Client: A phenylalanine in one of the target's loops sits in the middle of the site I'm interested in. The target is a cAMP-binding protein from Cyanophyceae.

Target sequence: MVASLPHFGAGGNFVEYPSRSFLPTVPNRLWLIESGYVRSYIYTEEGSLIVMGIWGPGEVVGAALYSIHPVYLETITPVQARSTAWVTYANKQHLYAAYLKQAEALLVIRSQKRVELMVTKLLQWLGQRFGQSLEQGQVLELRLTHQDIAEILGVTRVTITRTFGLLEQQGFMQRLSTQRIILREADVWHYQI

My starting minibinder, 63 residues long: VRIPKDDLRAAIRLARRNDGRTTVIMPAYPDDSSSGSDDDFIMVRVKISIDDDGRIDITIKIL

Structure prediction before any mutation:
Amino acid sequence: MVASLPHFGAGGNFVEYPSRSFLPTVPNRLWLIESGYVRSYIYTEEGSLIVMGIWGPGEVVGAALYSIHPVYLETITPVQARSTAWVTYANKQHLYAAYLKQAEALLVIRSQKRVELMVTKLLQWLGQRFGQSLEQGQVLELRLTHQDIAEILGVTRVTITRTFGLLEQQGFMQRLSTQRIILREADVWHYQI
Amino acid sequence: VRIPKDDLRAAIRLARRNDGRTTVIMPAYPDDSSSGSDDDFIMVRVKISIDDDGRIDITIKIL
């Protein structure tokens, strides 16, 4: 028997989405992320991809948060999420405030003049949002490829690969696995691809 | 079933960024859906290949 994907239904039940799935973006649908990570992004008229946010466990995202459309919600890991209705959501101001904080953080990160500083600030920011405390500090379980990071920062994948090598050589971070990193020179620990 | 053309275009753009190949799982809707039935969808696997001549091959499988 071929293992089937879970039925991806409407409604409020938890549903597992494989990595690299588009979550439906109809206007009245919000997604509460229970596990895994989702990126939101747009394409410019020239076809360039702009990442508008990274969303993880405990966060709510949907097309209604954005004024630019189409906006895409793509799973970047396996995701468990449940949907709820935008029109009846009680605390919309909280959702907009959370999005505004993320948009401001990404603007600051992308404004850095050096790619290595962009990367370190991105990793610190993700660690503060999604890091988990372990025996050695905070560890981030985030399965971002170098291409994913490149798209978040607006640089090339090759540049990201070179930058990670440099940061590890300098002792700024230590790779525990392909998807776990300890960030030793900051107040956060990171899990990295 | 029907895949929104913007979603398909986005998948093609992802393929271009990934050496001409991608596999994306995305929602598909009933052909005659209305705004009152926006909750009805299934997930399909869309495999996209773009050759050196720019020809786009799209394979769709209902999951």

Consultant: That is target F22, which touches both the binder's first helix and its first strand. The strand also forms backbone-to-backbone hydrogen bonds with target R20 and F22. All the structures and outcomes we discuss are computed predictions, not measurements. Each variant is compared with the parent, meaning the best design so far.

Client: In the binder's helix, A10 touches target F22, Y43 and Y72, and L14 also meets F22. Does A10S/L14A sacrifice binding strength?

Consultant: Yes, predicted strength is sacrificed, and no reliable pose emerges. Serine adds polarity among aromatic rings while alanine removes hydrophobic bulk, so either could be responsible.

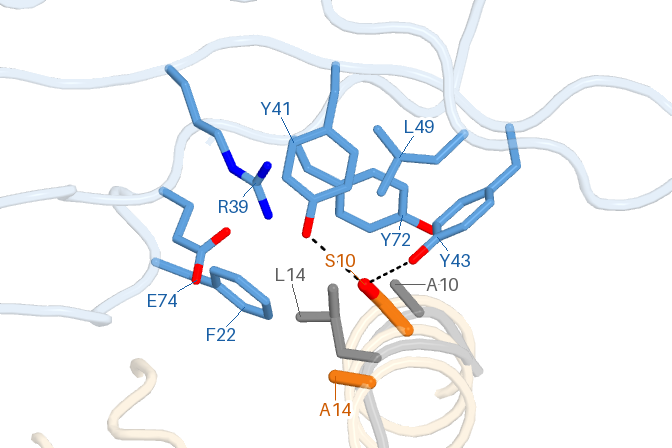
A10S/L14A near target F22, Y43 and Y72, with old side chains gray, new ones orange and target residues blue. Throughout, dashed lines are the polar contacts of just the one model drawn; the description keeps to bonds found in a majority of the models.

Client: Binder loop residue Y29 grazes target P24 and V26, loop residue F41 rests on target F8 and P24, and M43 in the second strand meets target Y17. True or false: Y29F/F41Y/M43R would outperform the parent.

Consultant: False, it is predicted to underperform, with its placement uncertain. A new hydroxyl and a new charge may suit those largely nonpolar contacts poorly, but the mutations can't be judged separately.

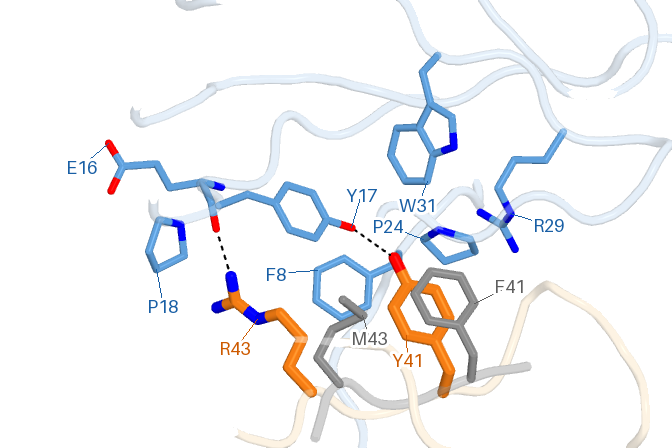
F41Y and M43R near target F8, Y17 and P24.

Client: M26 in the binder's first strand lies against target F22, and D39 in a binder loop forms a salt bridge with target R29. M26F/D39E: good idea or bad idea for binding?

Consultant: Bad idea; predicted binding drops. There is no dependable pose to inspect, though a rigid ring might fit beside F22 less easily than flexible methionine.

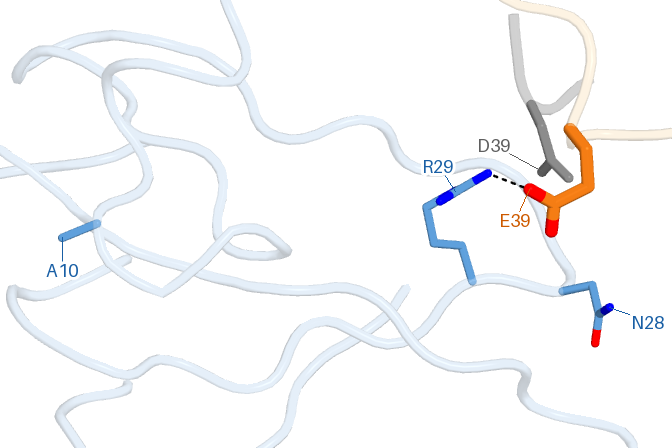
D39E near target N28 and R29.

Client: Back to binder F41, which sits on target F8 and P24. Is F41V alone something I'd regret ordering?

Consultant: Probably; modelled binding gets worse, and the new contacts can't be trusted. Valine keeps the hydrophobic character, so I infer that the ring's size or shape matters.

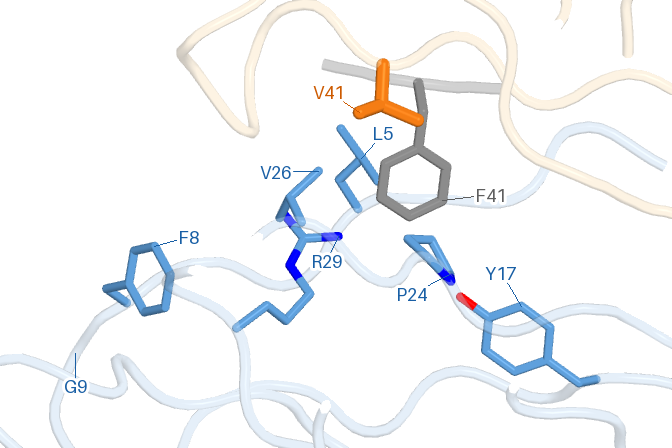
F41V near target F8, P24 and R29.

Client: Besides touching target F22, Y43 and Y72, binder A10 has a backbone hydrogen bond to Y43. Does A10E sacrifice binding strength?

Consultant: Yes, computed strength falls, and the binder finds no convincing position. Glutamate probably brings too much bulk and charge to this aromatic cluster. A dislike of polarity here would also fit the variant containing A10S.

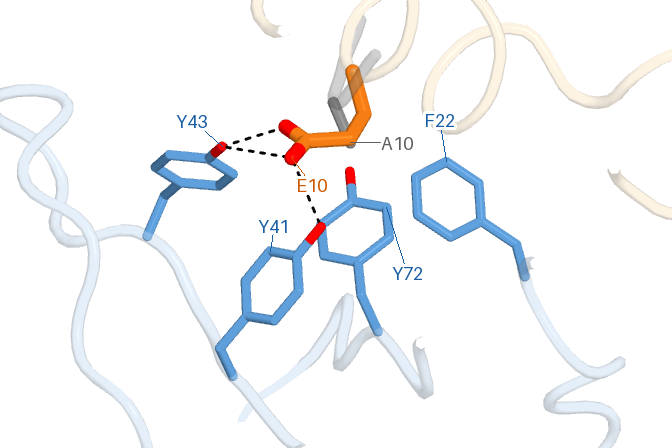
A10E among target F22, Y41, Y43 and Y72.

Client: In the binder's helix, D7 contacts target F22 and R13 contacts target Y43, while binder M43 meets target Y17. True or false: D7M/R13S/M43F would beat the parent.

Consultant: False, it is expected to bind less well, so the starting design remains the parent. The pose is unresolved. Serine may be too short to cover Y43, but the other mutations could matter as much.

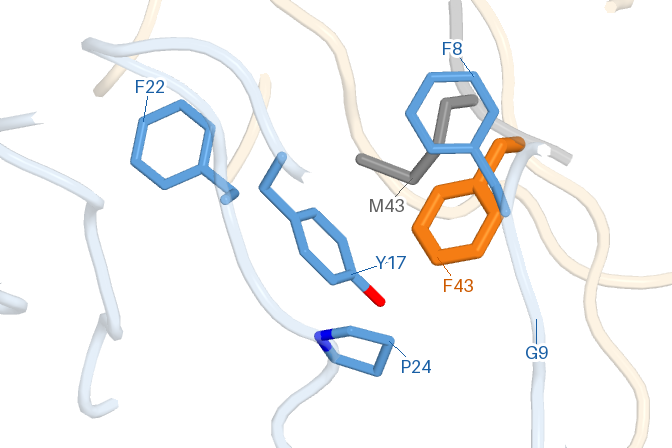
M43F near target F8, Y17 and F22.

Client: What about D7N alone, at that same contact with target F22: good idea or bad?

Consultant: Good idea, predicted affinity rises, and D7N is carried forward. Binder N7 still touches F22, although binder M43 loses contact with target Y17. Asparagine is about aspartate's size, so the likely benefit is removing a negative charge beside an aromatic ring.

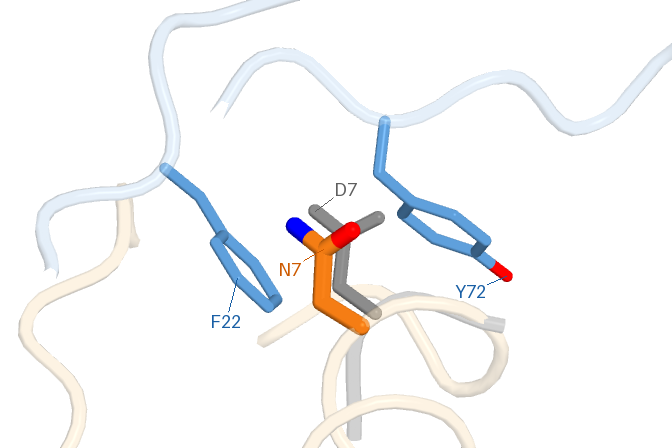
D7N beside target F22 and Y72.

Client: T22, in the binder's first strand, has no consistent contact with the target. Would I regret ordering T22Y?

Consultant: No, it improves predicted binding and joins the parent. Binder Y22 hydrogen-bonds to target R20 and E74. Tyrosine apparently reaches polar partners that are too distant for threonine.

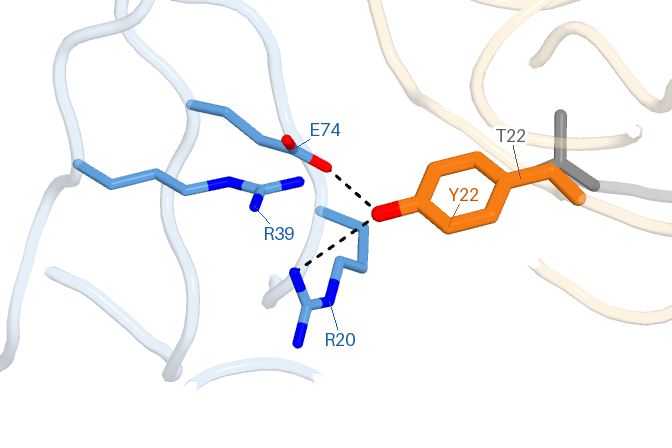
T22Y with target R20, R39 and E74.

Client: Binder R13 leans on target Y43, binder M26 on target F22, and binder D39 pairs with target R29. Does R13K/M26E/D39E sacrifice strength?

Consultant: Yes, a great deal of predicted strength, and no credible pose remains. I suspect M26E, which puts a charge at a hydrophobic contact while the other mutations conserve theirs. Its effect isn't isolated, though.

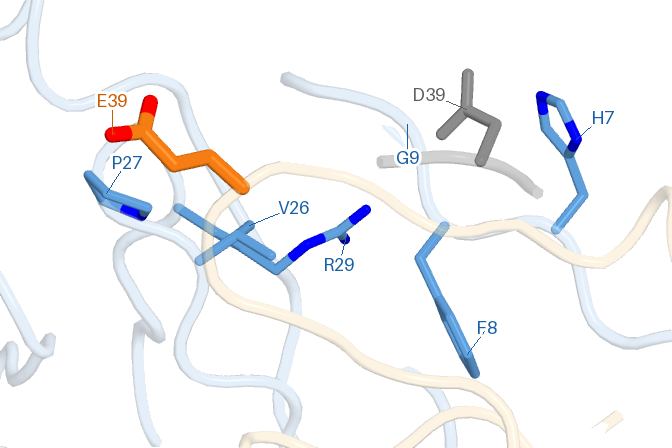
D39E near target V26, P27 and R29, with the variant laid onto the parent's pose.

Client: D6 in the binder's helix touches target P70 and has a backbone hydrogen bond to target Y72. V24 in its first strand touches target F22. True or false: D6N/V24I would outperform the parent.

Consultant: True, it is predicted to, and both mutations are kept. Binder I24 now contacts target R20, S21, F22 and E74. Binder N6 retains the Y72 bond but loses P70, and binder L14 loses target F22. Isoleucine plausibly fills more space along the target's loop, although neutralizing D6 may also contribute.

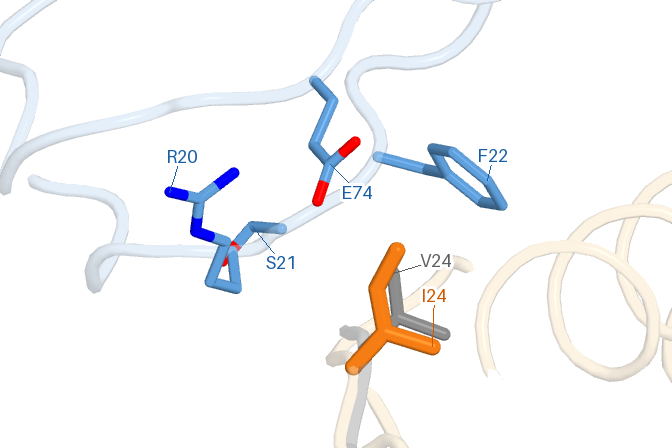
V24I with target R20, S21, F22 and E74.

Client: Binder Y22 now hydrogen-bonds to target E74, and binder I24 has that broad contact around target F22. Y22K/I24H: good idea or bad?

Consultant: Bad idea; computed binding drops sharply, leaving no trustworthy pose. Lysine could be repelled by target R20, and histidine may be a poor substitute for isoleucine's nonpolar packing. Either or both could explain it.

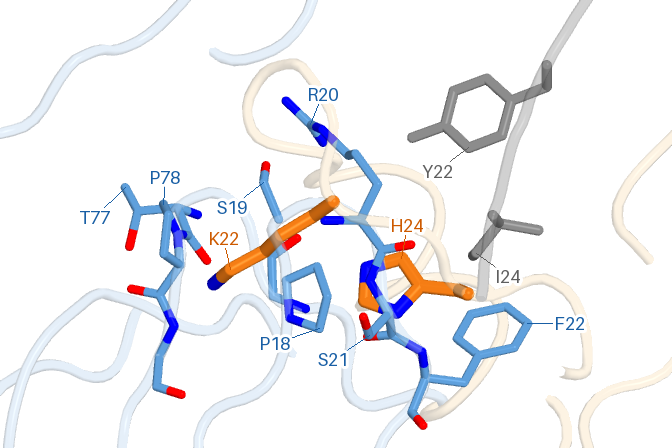
Y22K/I24H near target R20, S21 and F22, with the variant laid onto the parent's pose.

Client: Binder I25, in the first strand, touches target P18 and S21 and pairs its backbone with target R20 and F22. Binder R13 and D39 still meet target Y43 and R29, respectively. Is R13L/I25H/D39E an order I'd regret?

Consultant: No, modelled binding improves, making this the parent. Binder L13 and H25 keep their predecessors' contacts. Binder E39 makes a backbone hydrogen bond to target R29, while binder D38 takes over the salt bridge and binder F41 also settles against R29. Leucine may suit the Y43 ring, or the rearranged loop contacts may help, but no single mutation earns the credit. D39E also appears in losing variants, so its companions seem to matter.

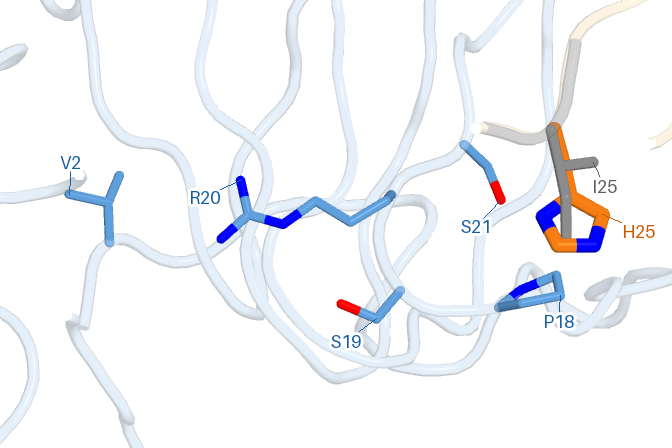
I25H beside target P18, R20 and S21.

Client: D31, in a binder loop, makes no lasting target contact. Does D31E sacrifice strength?

Consultant: No, predicted strength is roughly preserved, and the parent keeps D31. E31 doesn't engage the target either, which probably explains the tie. Binder N6 loses a contact with target P70 that the parent has regained.

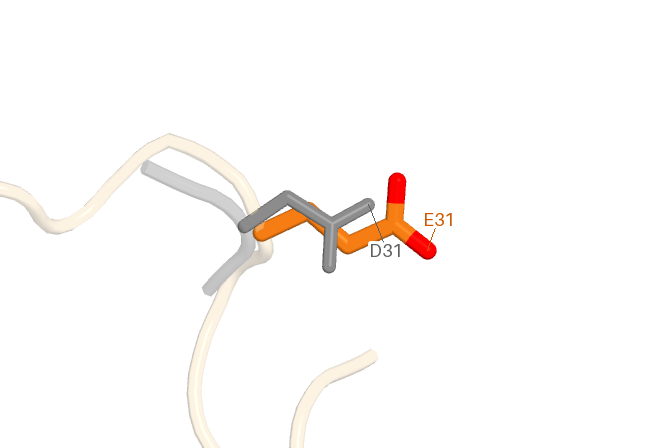
D31E, with no target residue close enough to draw.

Client: Binder loop residue G36 only brushes target V26 and P27, and the binder's terminal L63 now has no stable target contact. True or false: G36E/L63A would outperform the parent.

Consultant: False, it is predicted to underperform badly. Neither new residue holds on to the target, and the pose shifts. Binder N6 loses target P70, binder P27 loses target F22, and binder E39 loses its bond to target R29. Glycine may allow a loop shape that glutamate disfavors, or L63 may support the fold; their direct contacts don't explain so large a loss.

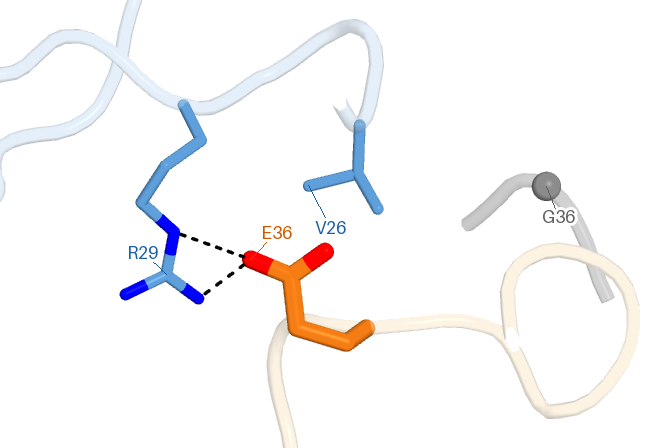
G36E near target V26 and R29, with the old binder laid onto the new pose.

Client: T59, in the binder's third strand, has no persistent target contact. T59D: good idea or bad?

Consultant: Neither, really. Predicted binding holds about steady, so the parent stays. D59 doesn't engage the target either. Target R29 gains a backbone hydrogen bond with binder D38 while losing its bond with binder E39 and its packing with binder F41, changes that may offset each other.

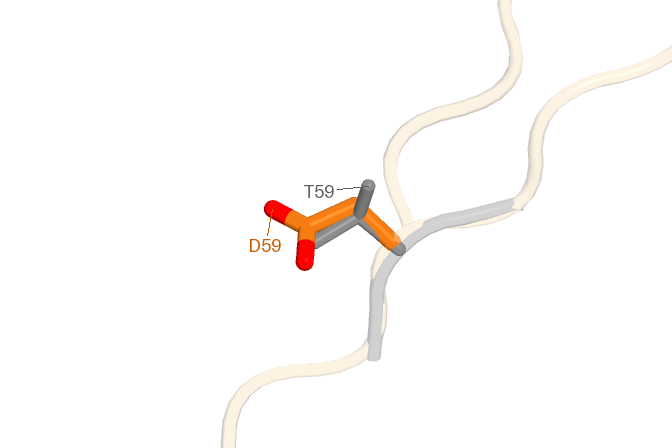
T59D, with no target residue near enough to show.

Client: Which design comes out best overall?

Consultant: The one carrying D6N/D7N/R13L/T22Y/V24I/I25H/D39E. It is predicted to bind far better than the start, with a confidently modelled interface.

Its sequence: VRIPKNNLRAAILLARRNDGRYTIHMPAYPDDSSSGSDEDFIMVRVKISIDDDGRIDITIKIL

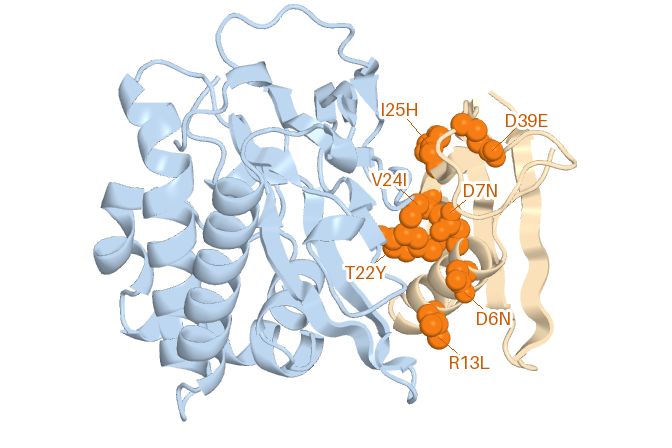
The whole final complex, with the target pale blue, the binder pale orange and side chains that differ from the start as orange spheres.

Client: So what does this target want from a binder?

Consultant: The predictions favor uncharged side chains around target F22, Y43 and Y72. In the binder's helix, that means small, nonpolar A10 and neutral N7, with N6 and L13 supported only in combination with other mutations. Binder R17 adds a salt bridge to target E151, though no variant tests it.

Along the binder's first strand, they favor backbone pairing through H25, a long hydrogen-bonding Y22 that reaches target R20 and E74, and hydrophobic I24, M26 and P27 against target F22. Farther on, the binder offers acidic D38 to target R29, aromatic F41 to target P24 and R29, and nonpolar M43 to target Y17.

They argue against putting glutamate at binder position 10 or shrinking F41 to valine. With less certainty, because the mutations come in groups, they also discourage replacing binder M26, swapping Y22 and I24 for lysine and histidine, or combining G36E with L63A.